# Fitting a nanobody to an exposed aromatic patch

An exposed hydrophobic patch offers a binder plenty of nonpolar surface but few deep pockets to hold it in place. On this target, molybdopterin converting factor subunit 1 from an unclassified Acidocella, phenylalanines, prolines and a methionine lie among charged and polar residues. The problem is to cover the patch without stranding polar groups away from water. All structures and binding effects here are computed, and none is measured.

Target sequence: MRANAMQVLYFAWLRERIGKSAEELELPPGITTPAGLIAWLRTRGPGYEAAFIEDAKIRCAIDQEFQPLDATLDGAKEIAFFPPMTGG

Starting nanobody: QVQLVESGGGVVQTGDSLMLSCTVSGHEYYDFITGWFRQTPRKQREFVAAIIVVINRPIYGNSVKGRFTVSRDNAKNMVYLRMNSLKPEDTAVYFCAVSDVFRLRNFGDENFSYWGQGTQVTVSS

Predicted structure:
Amino acid sequence: MRANAMQVLYFAWLRERIGKSAEELELPPGITTPAGLIAWLRTRGPGYEAAFIEDAKIRCAIDQEFQPLDATLDGAKEIAFFPPMTGG
Amino acid sequence: QVQLVESGGGVVQTGDSLMLSCTVSGHEYYDFITGWFRQTPRKQREFVAAIIVVINRPIYGNSVKGRFTVSRDNAKNMVYLRMNSLKPEDTAVYFCAVSDVFRLRNFGDENFSYWGQGTQVTVSS
Repeated sequence: MRANAMQVLYFAWLRERIGKSAEELELPPGITTPAGLIAWLRTRGPGYEAAFIEDAKIRCAIDQEFQPLDATLDGAKEIAFFPPMTGG
Repeated sequence: QVQLVESGGGVVQTGDSLMLSCTVSGHEYYDFITGWFRQTPRKQREFVAAIIVVINRPIYGNSVKGRFTVSRDNAKNMVYLRMNSLKPEDTAVYFCAVSDVFRLRNFGDENFSYWGQGTQVTVSS
């Protein structure tokens, strides 16, 4: 693992529910995908649980490129989470 | 219930620089693209620049390319328009606007859902 820390950005209503626009996190061992990261983030508190209640409703960009939730986080410096277009 | 507020406008001289800021607040809104537009009394509203904030990708209108830059500040949830080498023809009311889509076919103002009140920029010769 190259990066000890990664920037995590939250947009739209995710930002509101979590209560922050950005944070720096060290990835826990064994978390290699955005889906895995979401599952772990849910355990951090009620705001995260509310933001990530349905991961089918979550999109991401890794290092400023749109990616699926099963993409690799290996070597990533930044991930942005945001909902699909137009709320749903 | 979504409010956009521009700030940073003012009166400057030809050749000066100025930075505008855009802040979005509200409930259950989407701000995937922030655009900057400007309007003079004689013309229709003109697209200036935009940024796809989730992937930090700027887009510029031809009249400002090379002189203006758009950027985001993730920690403050703000978008900036830095205007360099200002000319009298840049005098206008500048608006920020947000769109709830990730891609736009064009940057017509009909594609932006929420708009600010505008901030005046006046460039003296």

Numbering is sequential along each chain, not by an antibody scheme. Mutations are always in the binder, and each mutant is built on and compared with the best design so far.

## Y30F+V54D

In CDR1, Y30 hydrogen-bonds to target W13 and lies against A12, P83 and T86. In CDR2, V54 touches target F11, F66 and F82. Predicted binding is greatly reduced, with no reliable pose. Burying a carboxylate among aromatic rings is probably costly, and the lost hydroxyl may add to that.

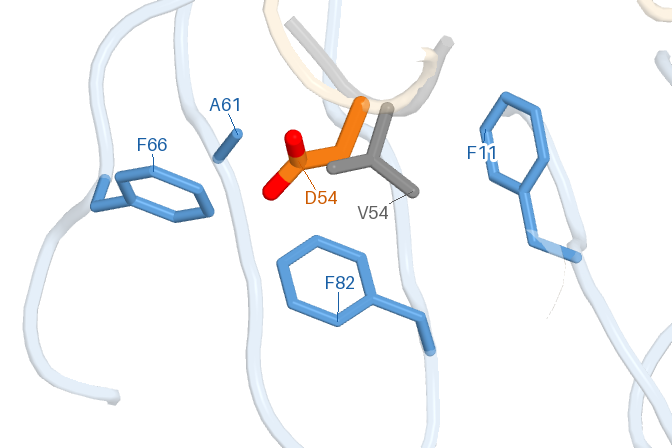
V54D, laid onto the earlier design's pose near target F11, F66 and F82, with the old side chain gray, the new one orange and target residues blue. These views use one predicted model apiece and draw its polar contacts as dashes; the description keeps to bonds found in a majority of the models.

## V54I+I55L

V54 sits among the target's phenylalanines, while its neighbor I55 touches target Q64 and F66. The pair is expected to hurt. L55 keeps its partners, but I54 loses F66, and binder E28 and R57 lose their bonds to target E16 and E65. Shape may matter here as well as hydrophobicity.

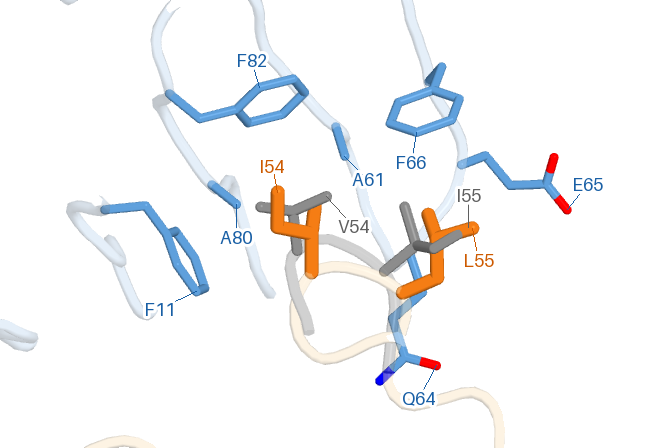
V54I+I55L beside target F11, Q64, F66 and F82.

## V101I+F102I

Both CDR3 residues contact target M85, and F102 also reaches F66 and F82. Predicted binding is essentially unchanged, and the starting design stays. I101 has no steady partner and I102 keeps F66 and M85, so the lost contacts seem dispensable in this combination.

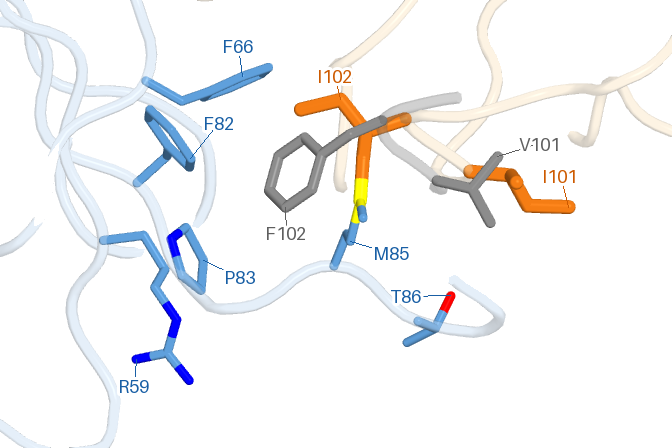
V101I+F102I near target F66, F82 and M85.

## G26H+I55T

G26 in CDR1 grazes target E16, and I55 rests on target Q64 and F66. This mutant is expected to hurt badly, and it cannot be placed with confidence. Threonine brings a hydroxyl toward an aromatic ring, while replacing glycine may strain the loop.

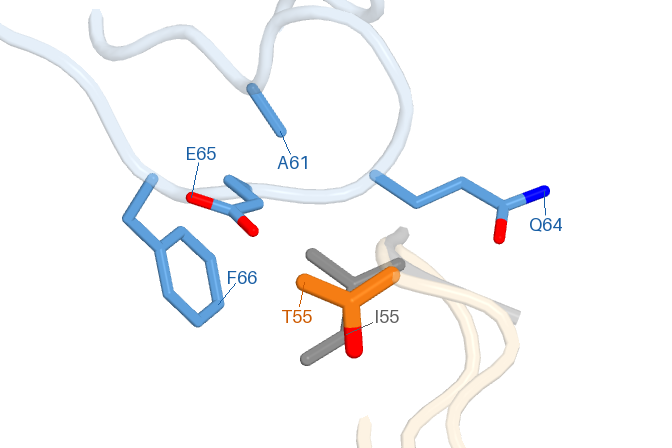
I55T beside target Q64 and F66.

## F32Y+V54A

F32 in CDR1 covers target F82, P83, P84 and M85, and V54 meets the target's phenylalanine cluster. Predicted binding is sharply reduced, and the pose becomes uncertain. Alanine may leave a gap, or the tyrosine hydroxyl may fit poorly.

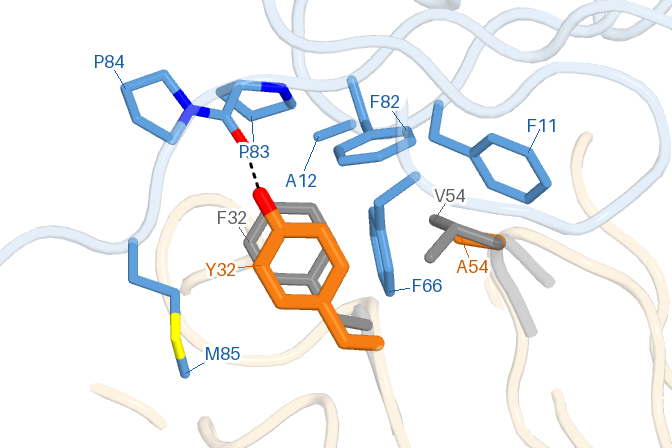
F32Y+V54A near target F11, F66, F82 and P83.

## V54Q+V101M

V54 contacts target F11, F66 and F82, whereas V101 touches only target M85. No dependable pose emerges, and predicted binding is much reduced. A long polar amide plausibly suits the aromatic cluster poorly, though the methionine may share responsibility.

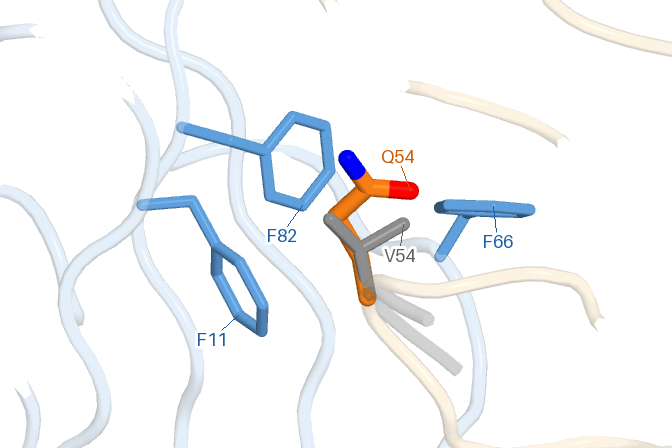
V54Q among target F11, F66 and F82.

## D31R+I55L

D31 in CDR1 forms a salt bridge with target R15, and I55 touches target Q64 and F66. Predicted binding is reduced. The pose shifts: R31 bonds to the backbone of target M85, L55 adds target E65, and binder Y30 spreads over more nonpolar surface. However, binder E28, Y29 and Y30 lose their hydrogen bonds, suggesting that the charge reversal unsettles CDR1.

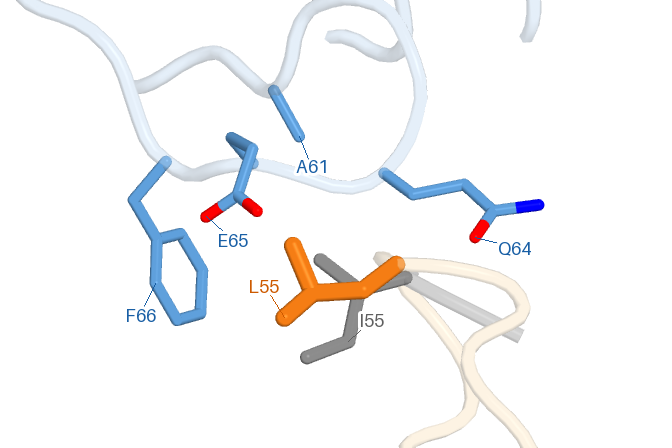
I55L beside target Q64, E65 and F66.

## I55V+F102Y

I55 and F102 share target F66, with I55 also on Q64 and F102 on F82 and M85. Predicted binding is improved, and both mutations enter the best design so far. The partners stay the same, so contacts do not explain the gain. Valine keeps isoleucine's branching with less bulk, and tyrosine keeps the ring, but neither can be credited alone.

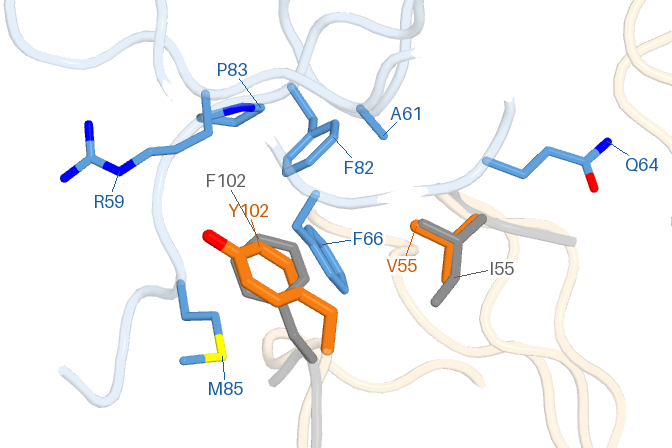
I55V+F102Y near target Q64, F66, F82 and M85.

## D100W+R103M

In CDR3, D100 hydrogen-bonds to target T86, and R103 only brushes target M85. The expected effect is to hurt severely. W100 finds no steady partner, M103 remains marginal, and binder E28, N56 and R72 lose contacts. Trading a small hydrogen-bond acceptor for a bulky ring may displace the binder.

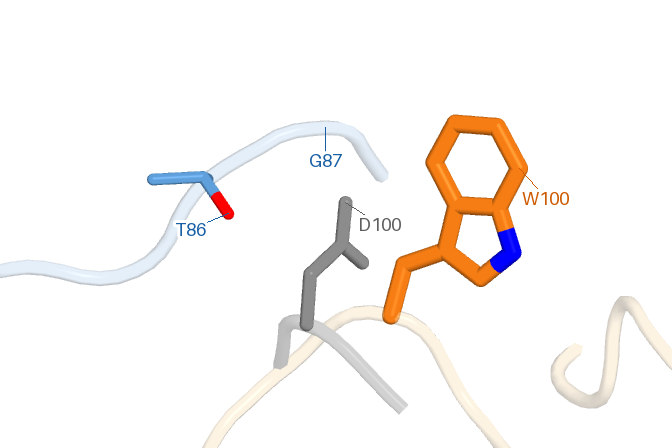
D100W near target T86 and G87.

## F32M+Y102W

In the current model, F32 touches target A12 and P83, while Y102 spans target F66, F82 and M85. Together the mutations are expected to hurt. M32 reaches F82, P83 and M85, but W102 retains only M85, which binder V101 loses. The larger ring may not fit against the phenylalanines.

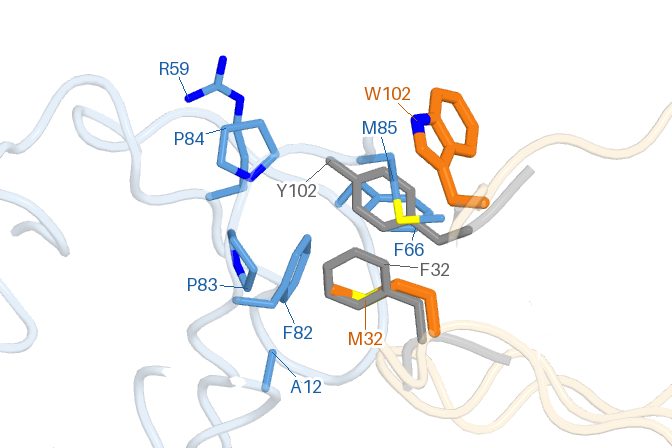
F32M+Y102W near target F66, F82, P83 and M85.

## F32I+N56D

F32 lies on target A12 and P83, and N56 in CDR2 leans on target Q64. Predicted binding is strongly reduced, without a trustworthy pose. Isoleucine lacks a flat face for the proline, and aspartate adds charge near the target's acidic E65. Either could contribute.

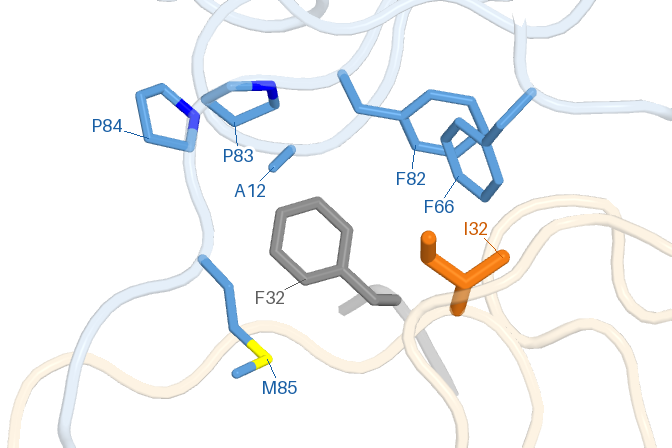
F32I near target A12, F82 and P83.

## D31G+N56R

D31 pairs with target R15, and N56 contacts target Q64. This combination is expected to hurt greatly, leaving the binding mode unresolved. Glycine cannot make the salt bridge and may loosen CDR1, while arginine needs more room than asparagine.

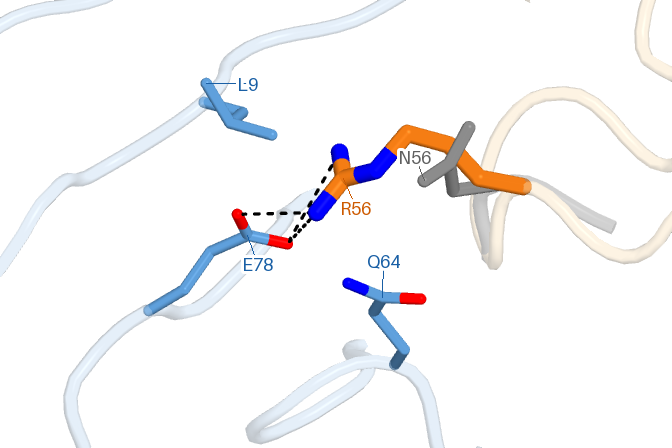
N56R near target L9, Q64 and E78.

## V53D+R103M

V53 in CDR2 touches target F11, and R103 skims target M85. The pair is expected to help, and both mutations are carried forward. D53 still touches F11, and M103 stays peripheral. Binder framework residue R72 gives up its salt bridge with target E78 to lie on F11, close to the like-charged R15. These contacts offer no clear explanation, but R103M's presence here points to D100W as the likelier problem in their earlier pairing.

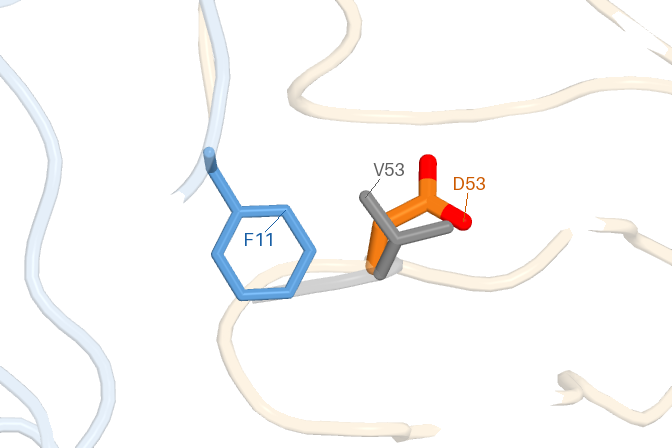
V53D beside target F11.

## Y30E+F32Y

Y30 hydrogen-bonds to target W13 and rests on P83 and T86, while F32 covers target F82, P83 and M85. The result is reduced predicted binding. Y32 gains a bond to the P83 backbone, but E30 makes only glancing contact, and binder D31 and D100 lose hydrogen bonds. Losing the ring at position 30 probably outweighs the new bond.

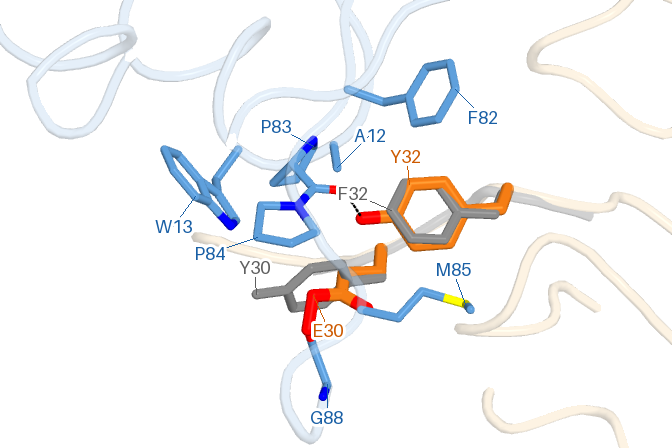
Y30E+F32Y near target A12, W13, F82 and P83.

## Y29H+Y30R

Y29 lies against target R15 and hydrogen-bonds to it, as Y30 does with target W13. Predicted binding is heavily reduced. H29 has no lasting contact, R30 sits near R15, and binder E28, R72 and N74 lose contacts. Charge repulsion likely compounds the loss of both tyrosines.

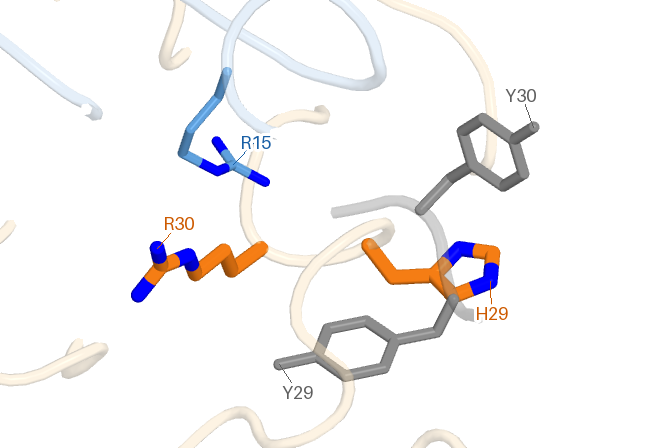
Y29H+Y30R near target R15, with the old binder laid onto the new pose.

## D31Y+Y102F

D31 engages target R15 and the A12 backbone, while Y102 covers target F66, F82 and M85. These changes are expected to hurt substantially, and no convincing pose remains. Phenylalanine worked at position 102 in the starting model, so losing the aspartate is the likelier cause.

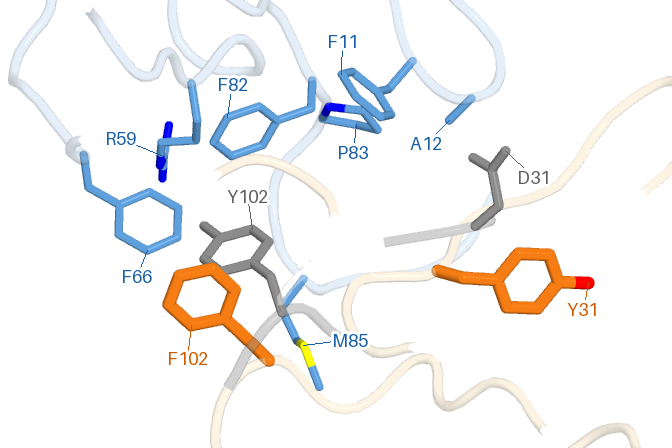
D31Y+Y102F near target A12, F66, F82 and M85.

## V54K+V55L

Both valines touch target F66, with V54 also on F11 and F82, and V55 on Q64. Predicted binding is reduced by a wide margin, and placement is unreliable. Lysine would bring charge into the aromatic cluster, and leucine at position 55 has appeared only in mutants that rank lower.

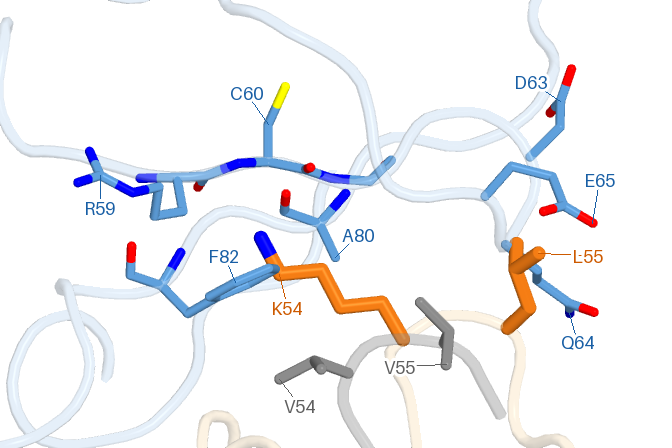
V54K+V55L, laid onto the earlier design's pose near target R59, Q64 and F82.

## Y29V+Y102G

Y29 holds target R15, and Y102 rests on target F66, F82 and M85. Removing both rings is expected to hurt. V29 and G102 barely reach the target, and binder E28, Y30 and N56 lose contacts, suggesting that the rings also steady the wider interface.

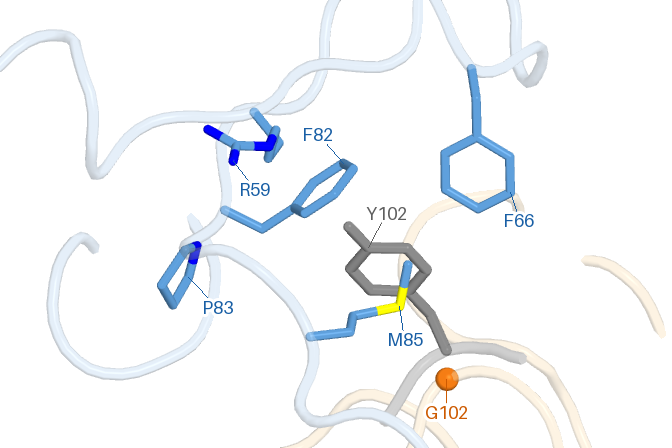
Y102G near target F66, F82 and M85.

## The final design

The best design overall carries V53D+I55V+F102Y+R103M. Its predicted binding is improved over the start, with a moderately confident interface.

Final sequence: QVQLVESGGGVVQTGDSLMLSCTVSGHEYYDFITGWFRQTPRKQREFVAAIIDVVNRPIYGNSVKGRFTVSRDNAKNMVYLRMNSLKPEDTAVYFCAVSDVYMLRNFGDENFSYWGQGTQVTVSS

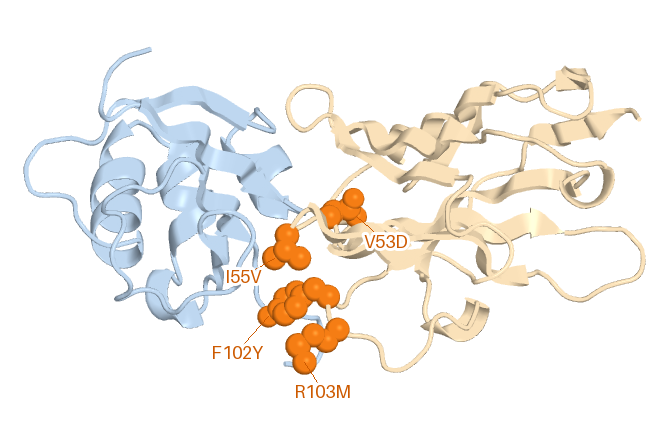
The final complex, with the target pale blue, the binder pale orange and side chains differing from the start as orange spheres.

## What the target wants

The predictions favor compact nonpolar side chains on the target's phenylalanines: binder V54 against F11, F66 and F82, and V55 against Q64 and F66. They also favor phenylalanine at binder position 32 and tyrosine at 102, covering target F82 and M85, although isoleucine at 102 was tolerated in one pairing.

Around this core, the favored designs keep binder Y29 and D31 on target R15, Y30 on target W13, N56 on target Q64, and D100 on target T86. Binder position 53 accepts aspartate, and the peripheral position 103 accepts methionine.

The predictions argue against charge, polarity or altered size at binder position 54, leucine at 55, arginine at 30 or 31, and tryptophan at 100 or 102. Because every mutant changes two residues, these single-position preferences remain inferences.